# Single-residue replacements in a minibinder against a bacterial restriction endonuclease

Target, a bacterial restriction endonuclease: MGSADLDPIDLLVEVIKDHTPESIWTDSPFAGYRLVGNTNRGEIGEDFIRRYLKQARISVGNGSRVTPTDLWIAGVQFEVKTASLGANGTFQFNHVRLDKQYRYLLCLGICPHSIVFSAWRKGALSEGEAGTLVRMAEGQSTTHKLTKKLADMKPIEELPRWIHDEIVDRA

Starting minibinder, 64 residues: GMSPEERERMQAYLLSELLSAFSEYLDAKARAEASGSDEDEDLMQEALSKTQYWLEEVEALRRR

Here is the predicted structure of the unmutated complex.
């Protein structure tokens, strides 16, 4: 057999690969995150934010009205959404609800080798300042998708300063 | 190293996971294209991520 012939397993893998978009997660320390289900991703994202901000000496807690998916940062209720960078260079932040009680939306983006965020006052979401909100489900759903390009996100290291500027200094 | 029997069992496992994820991806992709719904798009992206992961695992085993 010539060296150019693939054995049947390698050939099938090549066919599957040709029908599968390329992964941006090769060699990423976060590669296993791709196996985590959506609910667990949200919990991981919230726990990361909680621990990160506590390291930066920002008050983070659960108020008497906090659900498992809500955080109180510097005394203000935040909704946290977590998404992974897609192959097209964007994040899809799903199930954004305008009918929930929170003052700010914090979007946490997980990239193959970095962590990024963006955050907005809830009113800015309704006014379209964060970008276009697209309804996610037909019919009665009030949930929306917010799509952000990687270039529109900020490095996670800027989050403590953002909170000081937007929340603490405005109090 | 891994014995020939262990390698064969590992390969069978990884290929099974890859084929299952790829089948799921193709089905979810067709559904998302037909419906245009965000829920179907989410399912497609989840299956895609699993397929990419198992592809990498199979390729890694085959390189050894």
């Amino acid at each position: 057999m010539g060296s150019a012939d693939l054995d049947p397993i390698d050939l099938l893998v090549e066919v599957i690969k040709d029908h599968t978009p390329e992964s941006i997660w090769t060699d990423s320390p976060f590669a296993g995150y791709r196996l985590v289900g959506n609910t667990n991703r949200g919990e991981i994202g919230e726990d990361f934010i909680r621990r990160y901000l506590k390291q930066a000496r920002i008050s983070v807690g659960n108020g008497s009205r906090v659900t498992p998916t809500d955080l109180w940062i510097a005394g203000v209720q935040f909704e946290v959404k977590t998404a992974s960078l897609g192959a097209n260079g964007t994040f899809q932040f799903n199930h954004v609800r305008l009918d929930k009680q929170y003052r700010y939306l914090l979007c946490l983006g997980i990239c193959p080798h970095s962590i990024v965020f963006s955050a907005w006052r809830k009113g800015a979401l309704s006014e379209g300042e964060a970008g276009t909100l697209v309804r996610m489900a037909e019919g009665q759903s009030t949930t929306h998708k917010l799509t952000k390009k990687l270039a529109d996100m900020k490095p996670i290291e800027e989050l403590p300063r953002w909170i000081h500027d937007e929340i603490v200094d405005r109090a | 190293g891994m014995s020939p029997e262990e390698r064969e069992r590992m390969q069978a496992y990884l290929l099974s996971e890859l084929l299952s994820a790829f089948s799921e991806y193709l089905d979810a992709k067709a559904r998302a294209e037909a419906s245009g719904s965000d829920e179907d798009e989410d399912l497609m992206q989840e299956a895609l991520s699993k397929t990419q992961y198992w592809l990498e695992e199979v390729e890694a085993l085959r390189r050894r």

The site comprised a largely helical target surface between D7 and L35, including the T20–S23 loop, together with the strand residues N94 and K145. Binder helix 1 laid L15, L18, F22 and Y25 against target I9, I16, H19 and P21. Helix 2 spanned the site, from the target's strands to its D7 and D10.

All structures and binding effects described here were predicted by computation, and none is an experimental finding. Each variant was made from, and compared with, the current lead, initially the starting design.

## L26R

L26R appeared to be neutral for predicted binding. In binder helix 1, L26 had no steady target contact, and arginine only grazed target H19. Binder S49 and Q52 gained hydrogen bonds to target R34, without evident benefit, and leucine was retained.

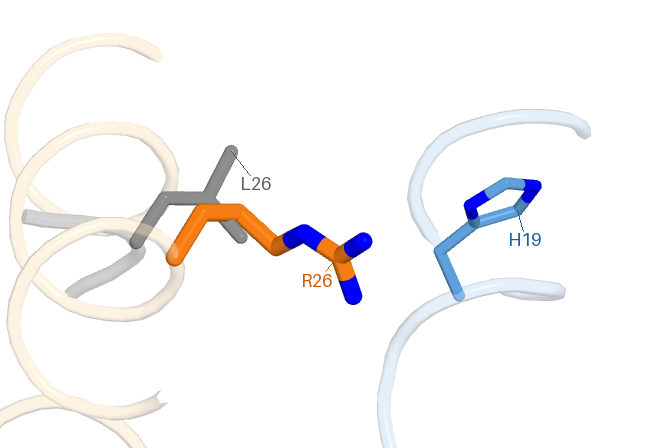
L26R beside target H19, with the old side chain in gray, the new one in orange and the target in blue. The close-ups each come from a single predicted structure, whose polar contacts are dashed; the text goes by what most predictions agree on, which may be fewer bonds.

## L55V

With L55V, the predicted affinity stayed about where it was. In helix 2, L55 packed against target I16, K17 and T20, whereas the shorter valine reached only K17. Binder Q52 lost its bond to the target E22 backbone, but binder F22, Y25 and L48 met target T20, perhaps compensating. The replacement was not kept.

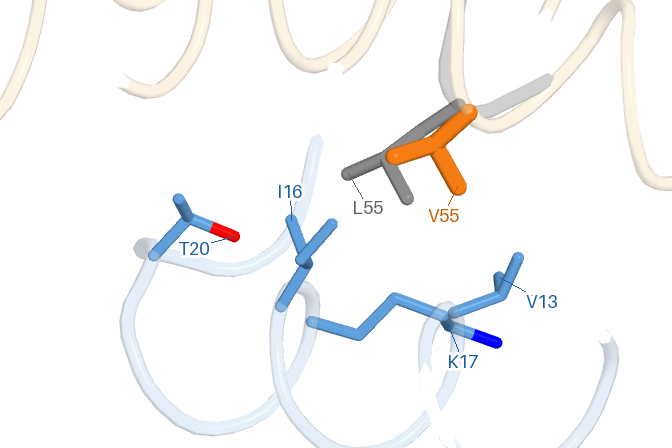
L55V with target V13, I16, K17 and T20.

## D42K

D42K was predicted to weaken binding and was discarded. D42, early in helix 2, formed a hydrogen bond to target N94, while the lysine variant could not be placed with confidence. Lysine reverses the charge and cannot accept a hydrogen bond, either of which may have mattered.

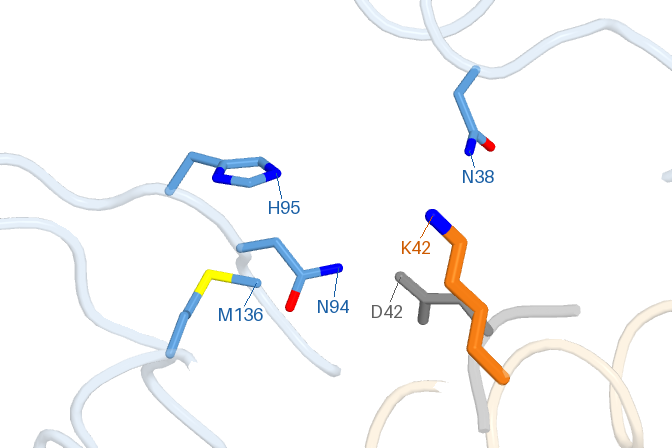
D42K with target N38, N94, H95 and M136.

## L48R

The binder bearing L48R was expected to hold the target about as well as the current lead. Arginine preserved this helix 2 position's packing against target P21 and added S23. The pose shifted: binder D38, E39 and D42 gained polar contacts with target N88, K145 and A87, respectively, while binder Q52 and L55 lost contacts with the T20–S23 loop. These changes may have cancelled out, and L48 stayed.

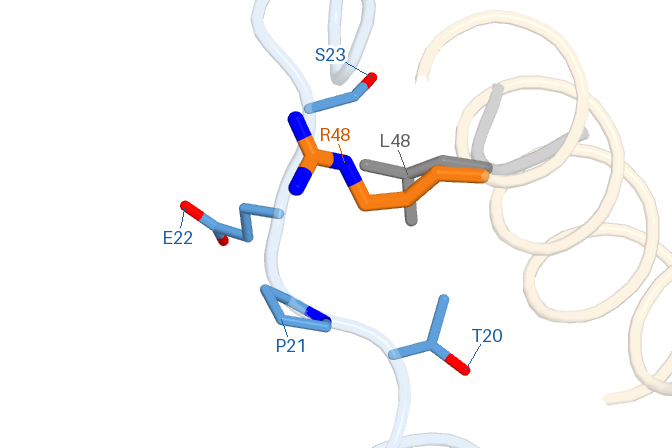
L48R with target T20, P21, E22 and S23, the old binder overlaid on the new pose.

## E39D

The binder bearing E39D outperformed the current lead in predicted binding and took its place. E39, near the start of helix 2, had no steady partner, whereas aspartate packed against target E138. This also brought like charges together, so the contact does not readily explain the gain.

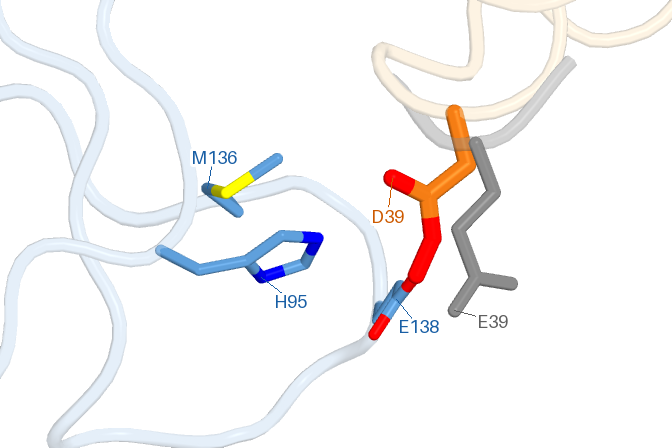
E39D with target H95, M136 and E138.

## Q52L

Q52L amounted to a large loss in predicted binding and was rejected. Midway along helix 2, Q52 formed hydrogen bonds to the backbone of target P21 and E22 and rested against S23. The variant had no reliable pose, plausibly because leucine cannot satisfy the loop's polar backbone as an amide can.

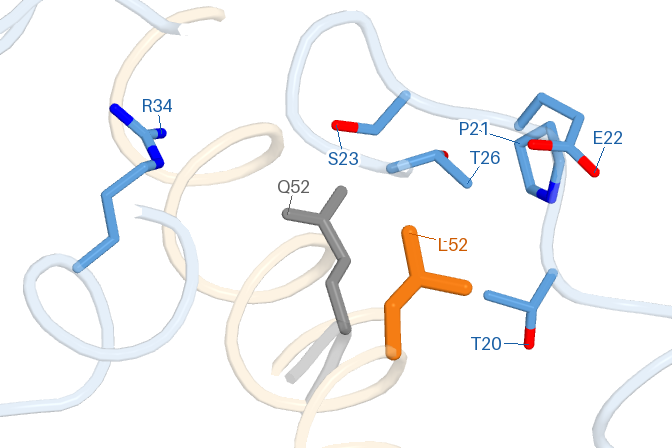
Q52L with target P21, E22, S23 and nearby residues.

## Y53F

With Y53F, the computed affinity fell, and tyrosine was retained. In helix 2, Y53 lay against target A31 and L35, but phenylalanine touched only L35. The hydroxyl, the sole difference between them, may have extended the ring's reach across this helical patch.

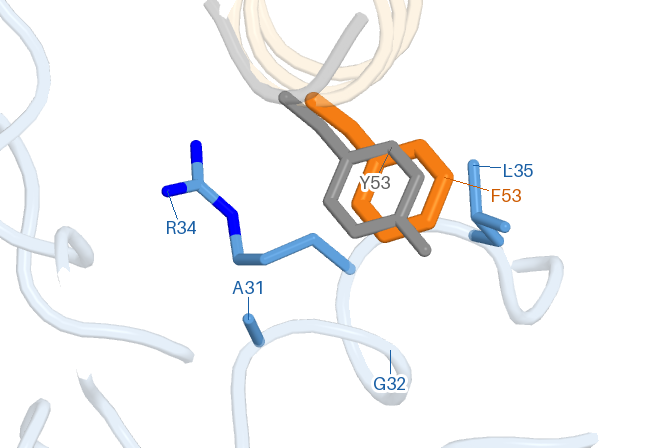
Y53F with target A31, G32, R34 and L35.

## D42G

D42G weakened modelled binding and was not adopted. Glycine removed the side chain that bonded to target N94, and no dependable pose emerged. Its flexibility may also have destabilized binder helix 2.

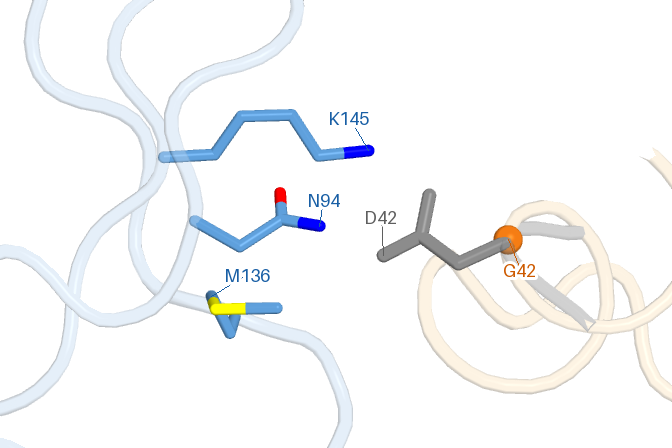
D42G with target N94, M136 and K145, the variant overlaid on the earlier design's pose.

## L48F

The binder bearing L48F was predicted to hold the target far less well than the current lead and was dropped. L48 had rested on target P21, while the variant's placement was uncertain. Since flexible arginine had been tolerated, the rigid, broad ring was a likelier cause than size alone.

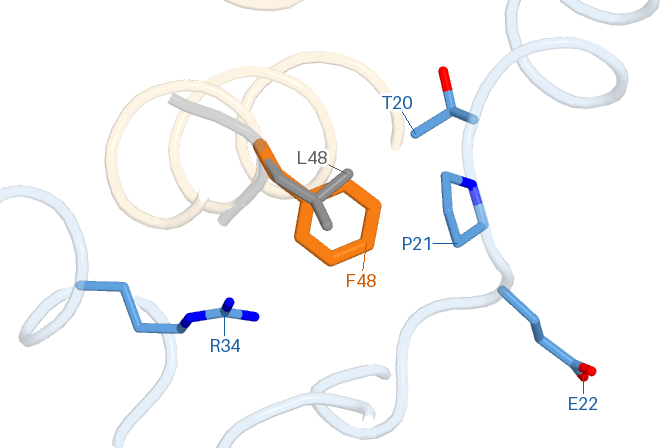
L48F with target T20, P21, E22 and R34.

## D38N

The binder bearing D38N underperformed the current lead in the predictions and was set aside. In that lead, D38 at the start of helix 2 packed against target M136 and K145, bonded to the A137 backbone and formed a salt bridge with K145. Neutral asparagine merely brushed target V134 and K145, suggesting that the charge anchored this end. Binder D39 also left target E138, although binder Q52 gained a bond to target R34.

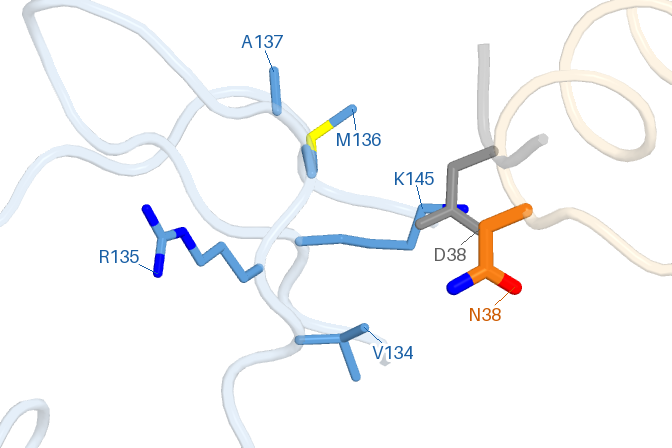
D38N with target V134, R135, M136, A137 and K145.

## Y53V

Y53V registered as a loss for predicted binding and was not kept. The ring that covered target A31 and L35 was gone, and the complex could not be modelled confidently. Valine was probably too short for the patch, and its branching suits helices poorly.

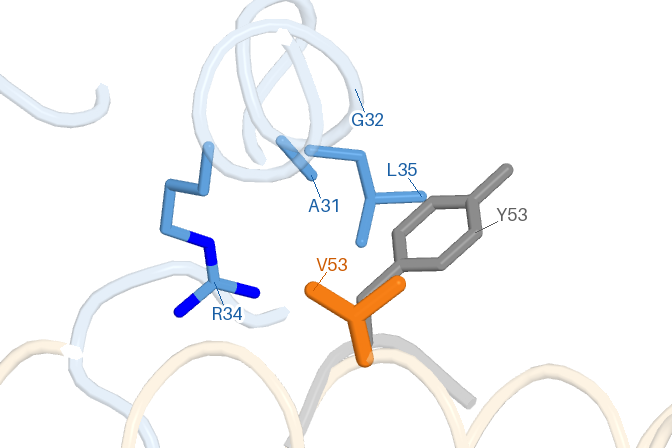
Y53V with target A31, G32, R34 and L35.

## Q52F

With Q52F, the predicted affinity fell sharply, and glutamine stayed. Phenylalanine could not reproduce the hydrogen bonds to the backbone of target P21 and E22, and the binding mode was unresolved. Together with Q52L, this suggested that hydrophobic bulk was no substitute for polar contact with the loop.

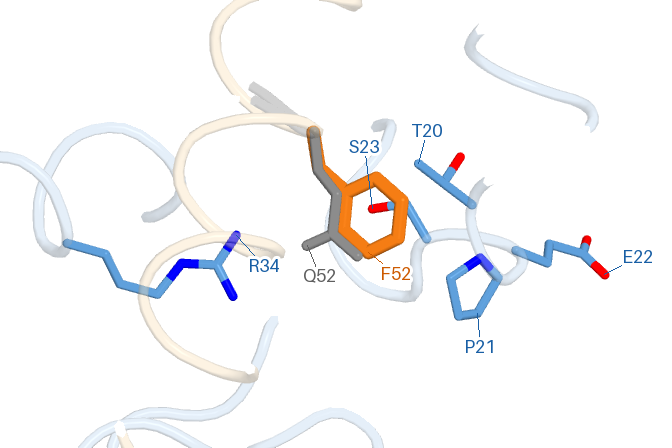
Q52F with target T20, P21, E22, S23 and R34.

## D39N

D39N was computed to weaken binding and was discarded. Asparagine removed the like-charge pairing with target E138 but made no lasting contact, and binder D38 lost its salt bridge to target K145. As both glutamate and asparagine fared worse than aspartate, a short acidic side chain may have helped position this end of the helix.

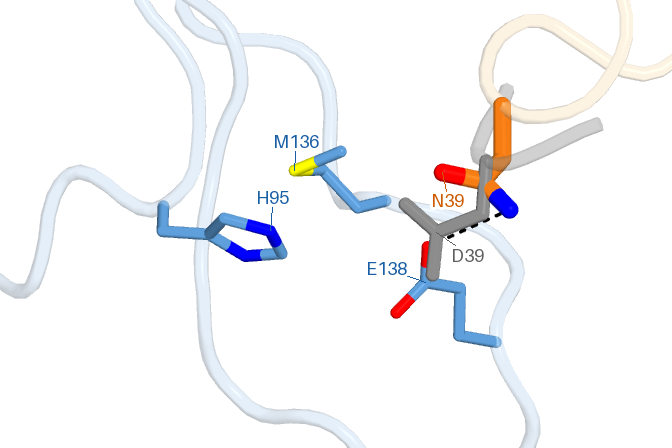
D39N with target H95, M136 and E138.

## D42A

The binder bearing D42A was expected to bind far more weakly than the current lead and was rejected. Alanine could not make aspartate's hydrogen bond to target N94, and no trustworthy pose was obtained. Because alanine favors helices, the missing carboxylate was the likelier cause, though the contacts do not explain why the loss exceeded that with glycine.

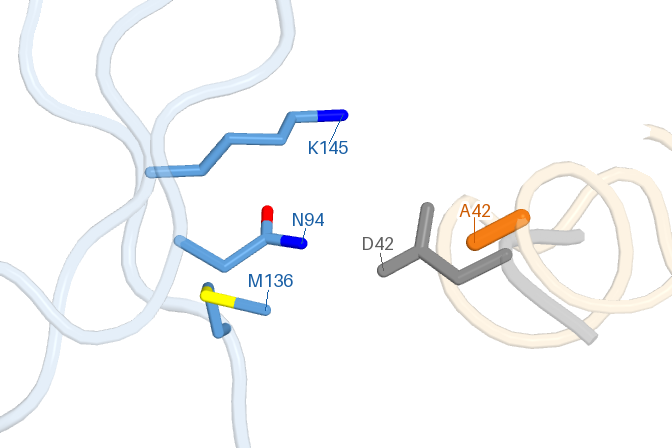
D42A with target N94, M136 and K145.

## D42E

The binder bearing D42E far outperformed the current lead in predicted binding, and the replacement was carried forward with E39D. Glutamate kept the hydrogen bond to target N94 and additionally packed against it. The extra methylene may have let the carboxylate reach the strand with better geometry, preserving the chemistry that lysine, glycine and alanine lacked.

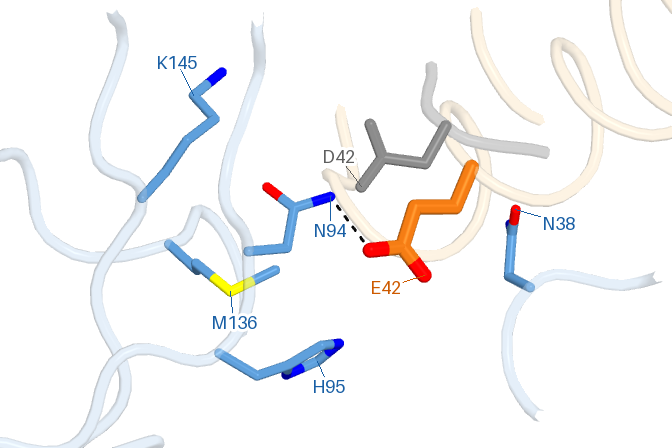
D42E with target N38, N94, H95, M136 and K145.

## Y53W

Y53W came out as a large loss for modelled binding and was dropped. Tryptophan retained contact with target A31 and L35 and added G32, while binder E42 and L55 also gained contacts. However, binder E46 lost its packing against target G37, and binder S49 its bond to the target R34 backbone. The larger ring may have disturbed the neighboring interface.

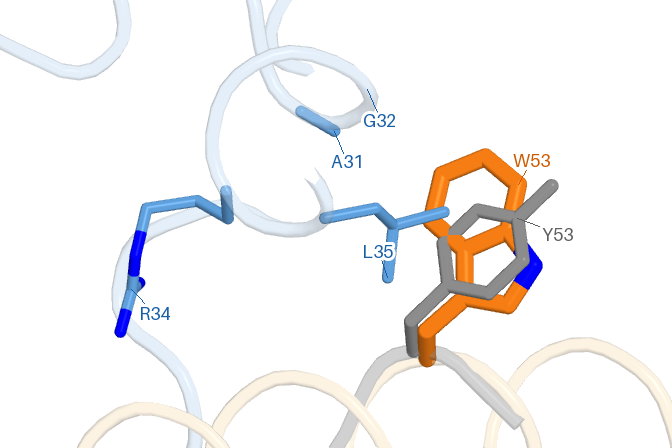
Y53W with target A31, G32, R34 and L35.

## S49D

With S49D, the predicted affinity rose, and the variant became the current lead. In helix 2, serine had bonded to the backbone of target R34. Aspartate instead packed against R34 and formed a salt bridge with target R41, a charge match that probably contributed to the gain. Binder E46 also gained a bond to the target N38 backbone, and binder Y53 reached target G32.

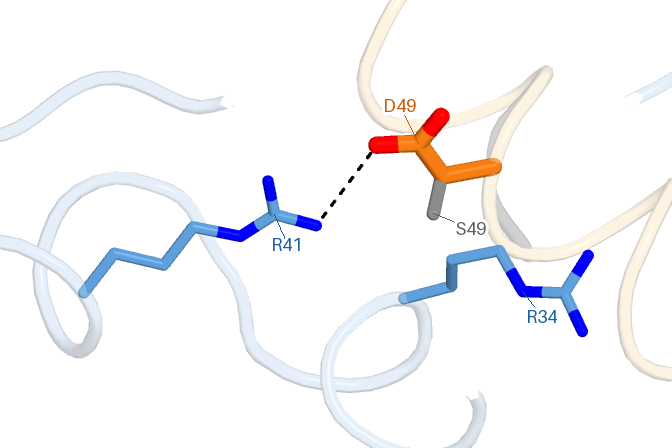
S49D with target R34 and R41.

## S35N

S35N left predicted binding essentially unchanged and was not adopted. At the end of binder helix 1, neither serine nor asparagine engaged the target consistently. Binder E42 gained packing against target H95 while binder D39 lost a hydrogen bond to it, possibly an even exchange.

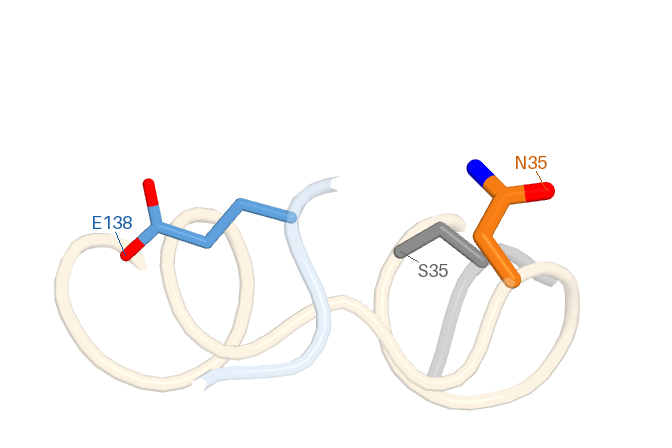
S35N with target E138.

## E39D, D42E and S49D combined

The best design carried E39D, D42E and S49D, all in helix 2, and was predicted to bind far better than the starting design.

Final sequence: GMSPEERERMQAYLLSELLSAFSEYLDAKARAEASGSDDDEELMQEALDKTQYWLEEVEALRRR

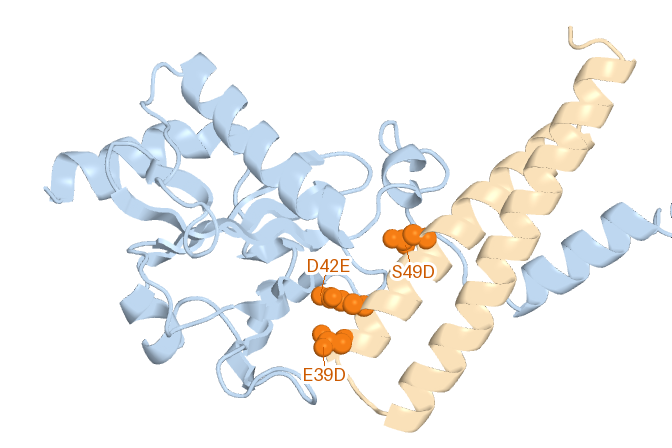
The final complex, with the target in pale blue, the binder in pale orange and the side chains changed by E39D, D42E and S49D as orange spheres.

The predictions favored acidic side chains of particular lengths along the first half of binder helix 2. D38 paired with target K145, D39 bonded to target H95, the longer E42 engaged target N94, and D49 paired with target R41. In the middle of the helix, they favored glutamine at 52 for the target's P21–E22 backbone, tyrosine at 53 for its A31–L35 patch, and leucine or flexible arginine at 48 beside its P21.

Binder L15, L18, F22, Y25, W54 and V58 supplied hydrophobic packing, and E46 bonded to target N38. Binder E56 and E59 formed salt bridges with target R34 and K17, respectively, and binder R62 with target D7 and D10. None of these positions was varied, so their importance was inferred from contacts alone, while the replacements tried at 26, 35 and 55 made little difference.

The predictions argued against neutralizing binder positions 38 or 39, removing the carboxylate at 42, placing phenylalanine at 48, making 52 hydrophobic, or exchanging Y53 for a smaller or larger side chain.